Interviewer: A phenylalanine with tyrosines for neighbours marks this site on a DUF2141 domain-containing protein. The target's sequence is: MKIIHSLFLIIFLSVNGFAQKMIATPIGQPQIVYSENGIIVSSQLTECQNLDRDEKMTYNILTLTNNNNVPATLKMRQDSYYNDKCYTCENDEYTFTFNLGASESKQGSCYGDTNPALSVFHSMKDGYYKEVLTDLKMNIVRLN

The starting binder is a nanobody: EVQLVESGGGLVQAGGSLRLSCVASGISSSSWPLAWYRQPPGNERDWVATILPGLKFYADSVKGRFTVSRDNAKNTLYLQMNSLEPEDTATYYCWDLRRWIWGQGTLVTVSS

Here is the predicted structure of the unmutated complex.
Amino acid sequence: MKIIHSLFLIIFLSVNGFAQKMIATPIGQPQIVYSENGIIVSSQLTECQNLDRDEKMTYNILTLTNNNNVPATLKMRQDSYYNDKCYTCENDEYTFTFNLGASESKQGSCYGDTNPALSVFHSMKDGYYKEVLTDLKMNIVRLN
Amino acid sequence: EVQLVESGGGLVQAGGSLRLSCVASGISSSSWPLAWYRQPPGNERDWVATILPGLKFYADSVKGRFTVSRDNAKNTLYLQMNSLEPEDTATYYCWDLRRWIWGQGTLVTVSS
């Protein structure tokens, strides 16, 4: 009796605490979208649901990994295409600098709350904004 | 009931900077997308910039000089305007695409 009540309380509090505002649901498998000189970027298409607003947005959540045994300073250029038109070309806000230690990874998040440079908007489910990501061109240069 | 209130307009010399604010009230959470438009004297409203989480994009005439941003905790949209030119003179409006509402505007005058 006591164990069952404790398990239900723990499960209920954990679910309510984490699911209260945001649900992130992966779509398909992660894909490697960049791999050169020990620098790896994977992309996970993710449906993000904001429960407070009944809002669904889909992101490509990037994971950037320095798979080298020394630190790296990286300059990343992101050219994002929506309905085949580049929306971020010639915009210096989409040129990012990262400092990664040996074997360090950084990952984006729903709505860009963590590492917004690694959180690429894909599409909106509500239908009132109709542009959909059709290509992401990435160039990475090691500065050190 | 949602209202948008722009502020931060004024008179500035060419080459100067201003930061505009748009405060949304009557909303408990963020609304996306949000945009800035401007209406030059005697002309129609022109699009300036749009923001949603993870994507910002700009009209060619302001790219590299203007930056759109949002503080979600304050429910406030910003437009940082640098290297202002006389042709940037306009009334600036914020726009909520989802709710189809405009603010009342804030006047920016850029003198030579």

How do they meet?

Designer: Every structure and outcome here is a model's prediction, not an experimental finding. Numbering runs sequentially along each chain, with no antibody scheme. That phenylalanine is the target's Phe121, and Leu52 and Leu55 of the binder's CDR2 loop rest against it. CDR1 and CDR3 both reach the target's Tyr128. Each variant is built on the best design so far, the incumbent, and compared with it.

Interviewer: Is the target expected to be bound less tightly after G54A?

Designer: Yes, far less tightly, by prediction. The binder's Gly54, in CDR2, only grazes the target's Tyr94, Ser119 and Phe121, and with alanine no reliable pose emerges. Perhaps a methyl group costs the loop some freedom and offers nothing in return. The starting design stays.

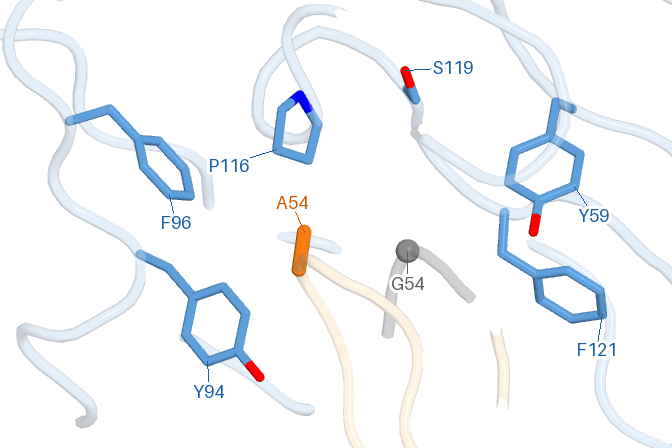
G54A near target Tyr94, Ser119 and Phe121, with the old side chain gray, the new one orange and target residues blue. Each close-up shows one of several predicted models, with close polar atoms joined by dashes; the text follows the consensus of the predictions, so the two can differ.

Interviewer: Would S30R help or hurt the interaction?

Designer: Neither, really, as modelled. In CDR1, Ser30 and its replacement both make a backbone hydrogen bond to the target's Arg53. Arg30 also leans on that residue, while the binder's Ser29 lets go of it. In CDR3, Leu97 meets the target's Tyr128, and Arg98 gains salt bridges to its Glu55 and Asp126. The contacts don't explain why this brings no gain. Ser30 stays.

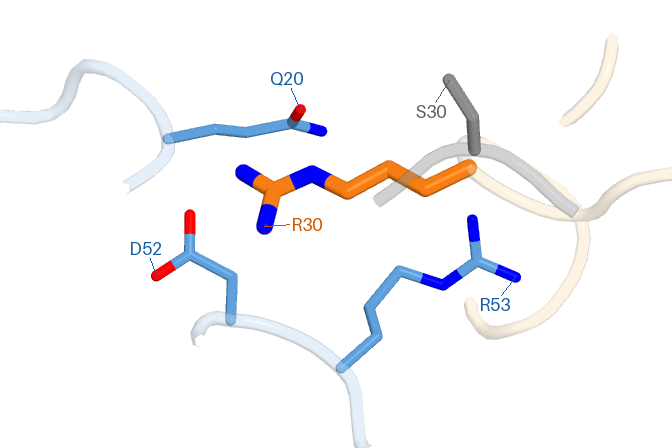
S30R beside target Gln20, Asp52 and Arg53.

Interviewer: Does G54A+R98Y disrupt association with the target?

Designer: Yes, predicted association is severely disrupted. The binder's Arg98 lies against the target's Tyr128 in the incumbent, but this variant has no dependable placement. G54A does similar damage alone, so we learn little about tyrosine at 98. Neither swap is kept.

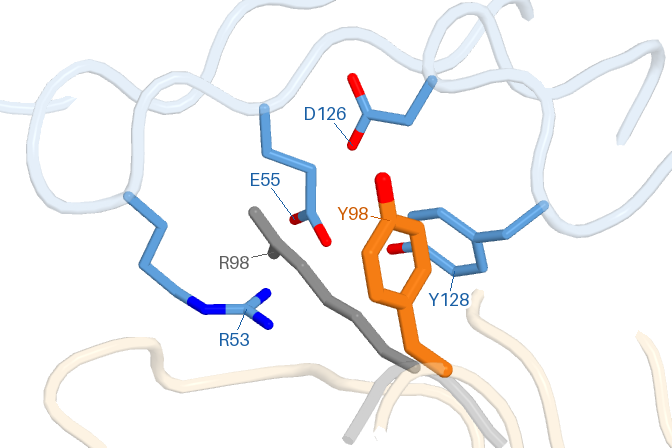
R98Y laid onto the incumbent's pose, near target Glu55, Asp126 and Tyr128.

Interviewer: Explain briefly how P33Y+R98F changes binding.

Designer: It sharply erodes computed binding. Pro33, in CDR1, normally nestles against the target's Tyr128 and Tyr129, with the binder's Arg98 also on Tyr128. With aromatic rings at both positions, the complex becomes uncertain. They may crowd those tyrosines, though I can't separate their effects. Both are dropped.

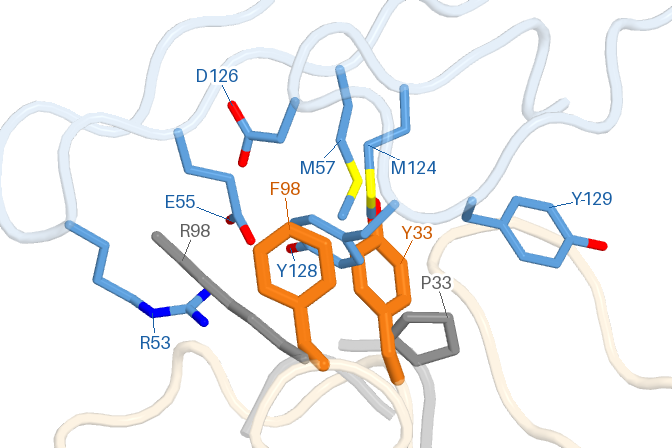
P33Y+R98F laid onto the incumbent's pose, near target Met57, Tyr128 and Tyr129.

Interviewer: In which direction does G54T+F57A push binding?

Designer: Upward, in the prediction. Where glycine hardly made contact, Thr54 fits against the target's Tyr59, Pro116 and Ser119. It makes a backbone hydrogen bond to the target's Tyr94, and its hydroxyl bonds to the backbone of Ser119. Further along CDR2, Ala57 still touches the target's Tyr87, as Phe57 did, while the binder's Leu55 loses Tyr87 and its Ser29 loses the target's Arg53. Threonine's mix of polar and nonpolar groups seems suited to this spot, but the pair alone can't assign credit. This variant becomes the incumbent.

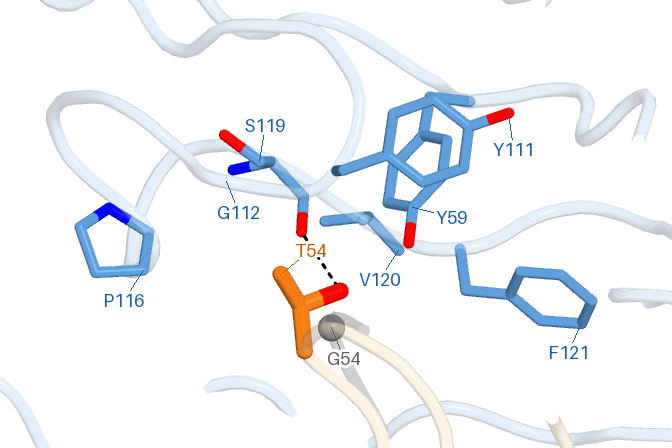
G54T among target Tyr59, Pro116, Ser119 and Phe121.

Interviewer: Will the modelled hold on the target be looser after T54N+Y58Q?

Designer: Yes, it is predicted to be much looser. The swaps replace Thr54, with its bond to the target's Ser119, and CDR2's Tyr58, which hydrogen bonds to the target's Glu93. No trustworthy pose remains. Amides can hydrogen bond too, so shape and reach may matter, but either swap could be responsible. The incumbent stands.

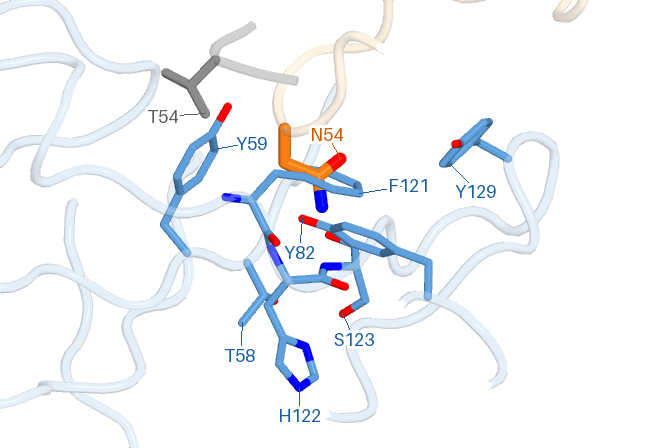
T54N laid onto the incumbent's pose, with target Tyr59, Tyr82 and Phe121.

Interviewer: Would Y58W help or hurt?

Designer: Hurt, and badly, according to the model. The binder adopts a different pose, where Trp58 finds no lasting contact with the target. Tryptophan is aromatic but larger, and presumably can't put a donor where tyrosine's hydroxyl meets the target's Glu93. Tyr58 stays.

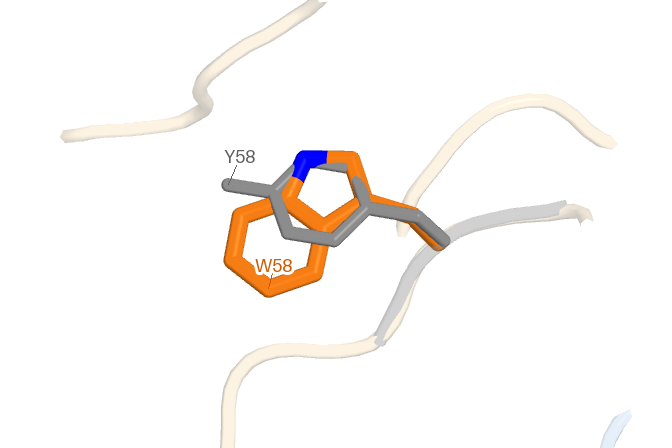
Y58W with the old binder laid onto the new pose, and no target residue near enough to draw.

Interviewer: Does P53L disrupt association?

Designer: Yes, modelled association suffers heavily. Pro53, in CDR2, sits against the target's Met57 and Tyr111 and makes a backbone hydrogen bond to its Tyr59. With leucine, the binder can't be placed with assurance. Proline's ring restricts the backbone and may hold the loop in shape for those contacts. It stays.

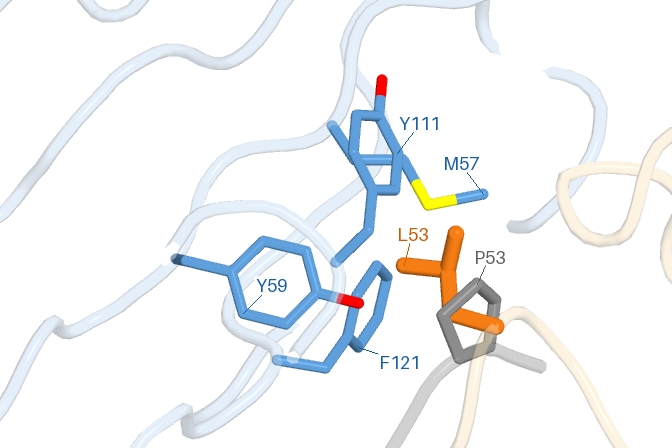
P53L laid onto the incumbent's pose, near target Met57, Tyr59 and Tyr111.

Interviewer: How does P53I change binding?

Designer: It greatly erodes predicted binding. Isoleucine branches closer to the backbone than leucine, yet it also yields no convincing complex. I infer that hydrophobicity isn't enough beside the target's Met57 and Tyr111, and that proline's compactness or rigidity counts. The swap is discarded.

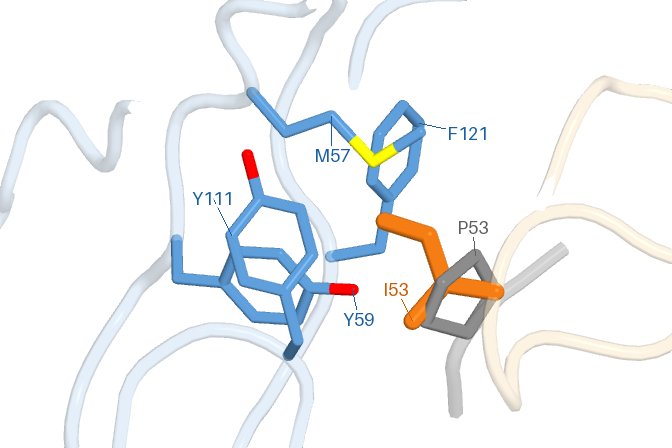
P53I laid onto the incumbent's pose, near target Met57, Tyr111 and Phe121.

Interviewer: Which way does A57F push binding?

Designer: Upward, as computed. Ala57 touches only the target's Tyr87, whereas the restored phenylalanine reaches both Tyr87 and Tyr129, probably because a broad ring spans what a methyl can't. The binder's framework residue Lys63 also comes against the target's Glu90. This is the new incumbent, with Thr54 carried forward, so the earlier gain apparently comes despite F57A.

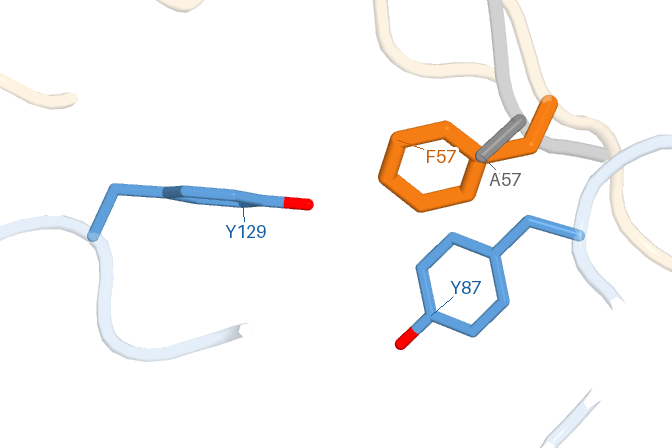
A57F beside target Tyr87 and Tyr129.

Interviewer: Should we expect the target to be bound less tightly after P33A?

Designer: Yes, far less tightly in the model. Proline's contacts with the target's Tyr128 and Tyr129 vanish, the pose shifts, and Ala33 merely brushes its Tyr111. The binder's Trp32 and Pro53 lose their backbone hydrogen bonds to the target's Tyr128 and Tyr59, and Lys63 leaves Glu90. Pro33 seems to position more than its own loop, and it is retained.

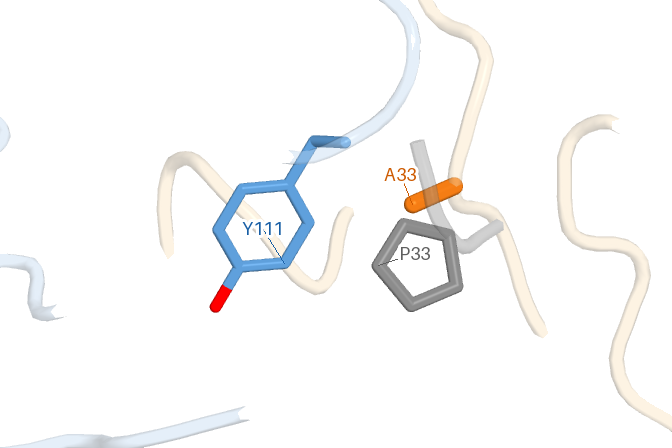
P33A with the old binder laid onto the new pose, near target Tyr111.

Interviewer: Would T54V help or hurt the interaction?

Designer: It is predicted to hurt a great deal. Valine is nearly threonine's shape, with a methyl in place of the hydroxyl that bonds to the backbone of the target's Ser119, and it gives no reliable pose. Taken with alanine, that suggests a side chain here must earn its place by satisfying that backbone, while glycine avoids the cost by having none. Thr54 stays.

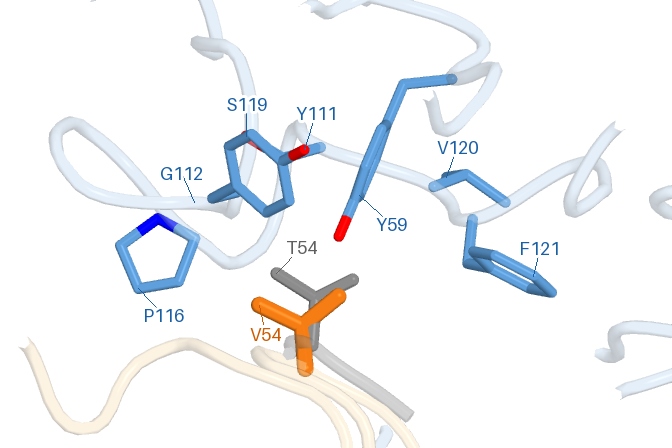
T54V among target Tyr59, Pro116 and Ser119.

Interviewer: Does P53H+L55F disrupt the binder's association?

Designer: Yes, severely, by prediction. Pro53's fit against the target's Met57 and Tyr111, and Leu55's against its Tyr82 and Phe121, give way to an uncertain arrangement. Losing proline may be enough, given the other swaps there, so phenylalanine at 55 remains unjudged. Neither is kept.

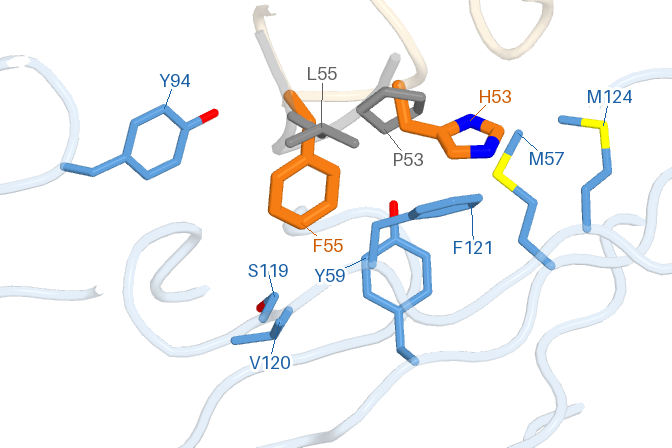
P53H+L55F laid onto the incumbent's pose, near target Met57, Tyr59, Tyr94 and Phe121.

Interviewer: Tell me how Y58V changes binding.

Designer: Expected binding falls steeply. Valine is short and has no hydroxyl to offer the target's Glu93, and the model settles on no clear pose. With both a larger and a smaller residue faring poorly, tyrosine's reach and polar tip look important. The incumbent is unchanged.

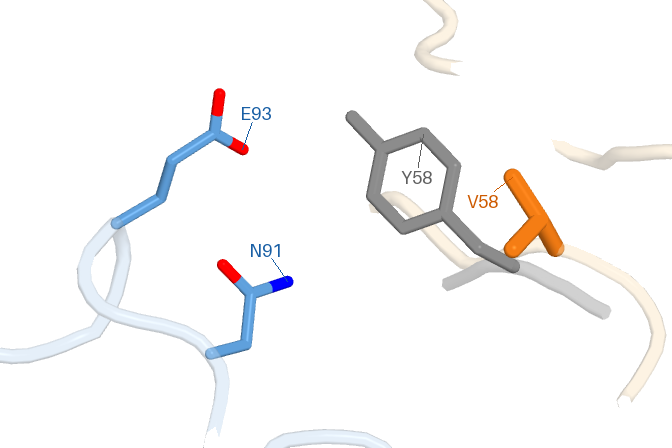
Y58V beside target Asn91 and Glu93.

Interviewer: In which direction does P33F+K56L push binding?

Designer: Far downward, in the prediction. Lys56, in CDR2, forms a salt bridge with the target's Glu93 and a backbone hydrogen bond to its Tyr94. Leucine removes the charge, while phenylalanine replaces the proline beside the target's Tyr128 and Tyr129. No credible pose results, and either swap might be the cause. Both are dropped.

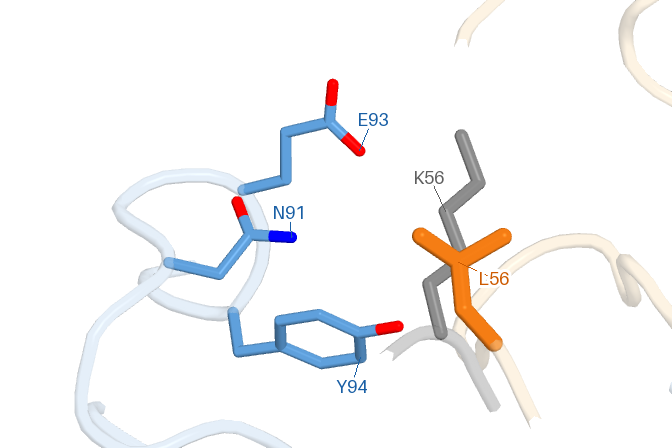
K56L near target Asn91, Glu93 and Tyr94.

Interviewer: Which design is best overall?

Designer: The incumbent with Thr54 and the restored Phe57: EVQLVESGGGLVQAGGSLRLSCVASGISSSSWPLAWYRQPPGNERDWVATILPTLKFYADSVKGRFTVSRDNAKNTLYLQMNSLEPEDTATYYCWDLRRWIWGQGTLVTVSS

It differs from the start only by G54T, which isolates that swap. Its predicted binding is far better than the start's, and its interface is modelled with confidence.

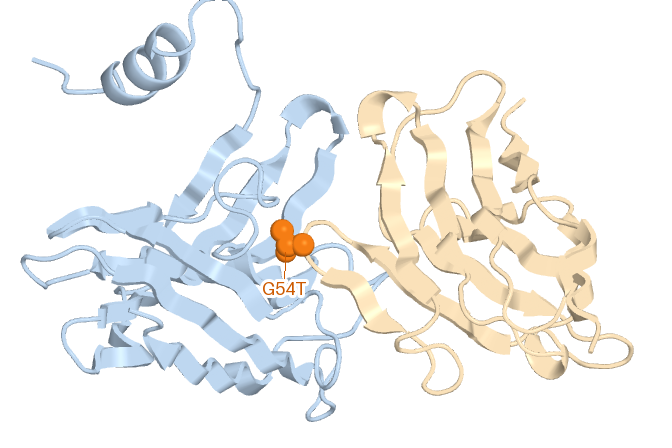
The whole final complex, with the target pale blue, the binder pale orange and the G54T side chain as orange spheres.

Interviewer: So what does this target want from a binder?

Designer: The predictions favor an interface carried by CDR2. They favor threonine at 54, bonding to the backbone of the target's Ser119, and proline at 53 against its Met57 and Tyr111. Leucines at 52 and 55 cover the target's Phe121, though neither is tested alone. Phenylalanine at 57 spans the target's Tyr87 and Tyr129, and tyrosine at 58 meets its Glu93, as does lysine at 56, whose separate contribution is unknown. In CDR1 they favor proline at 33, which joins the binder's Trp32, Leu97 and Arg98 around the target's Tyr128.

They argue against replacing either proline, putting a purely nonpolar side chain like alanine or valine at 54, trimming Phe57 to alanine, or giving up Tyr58. At the heart of this tyrosine-rich site, they favor a close fit and well-placed hydroxyls over simply adding hydrophobic bulk.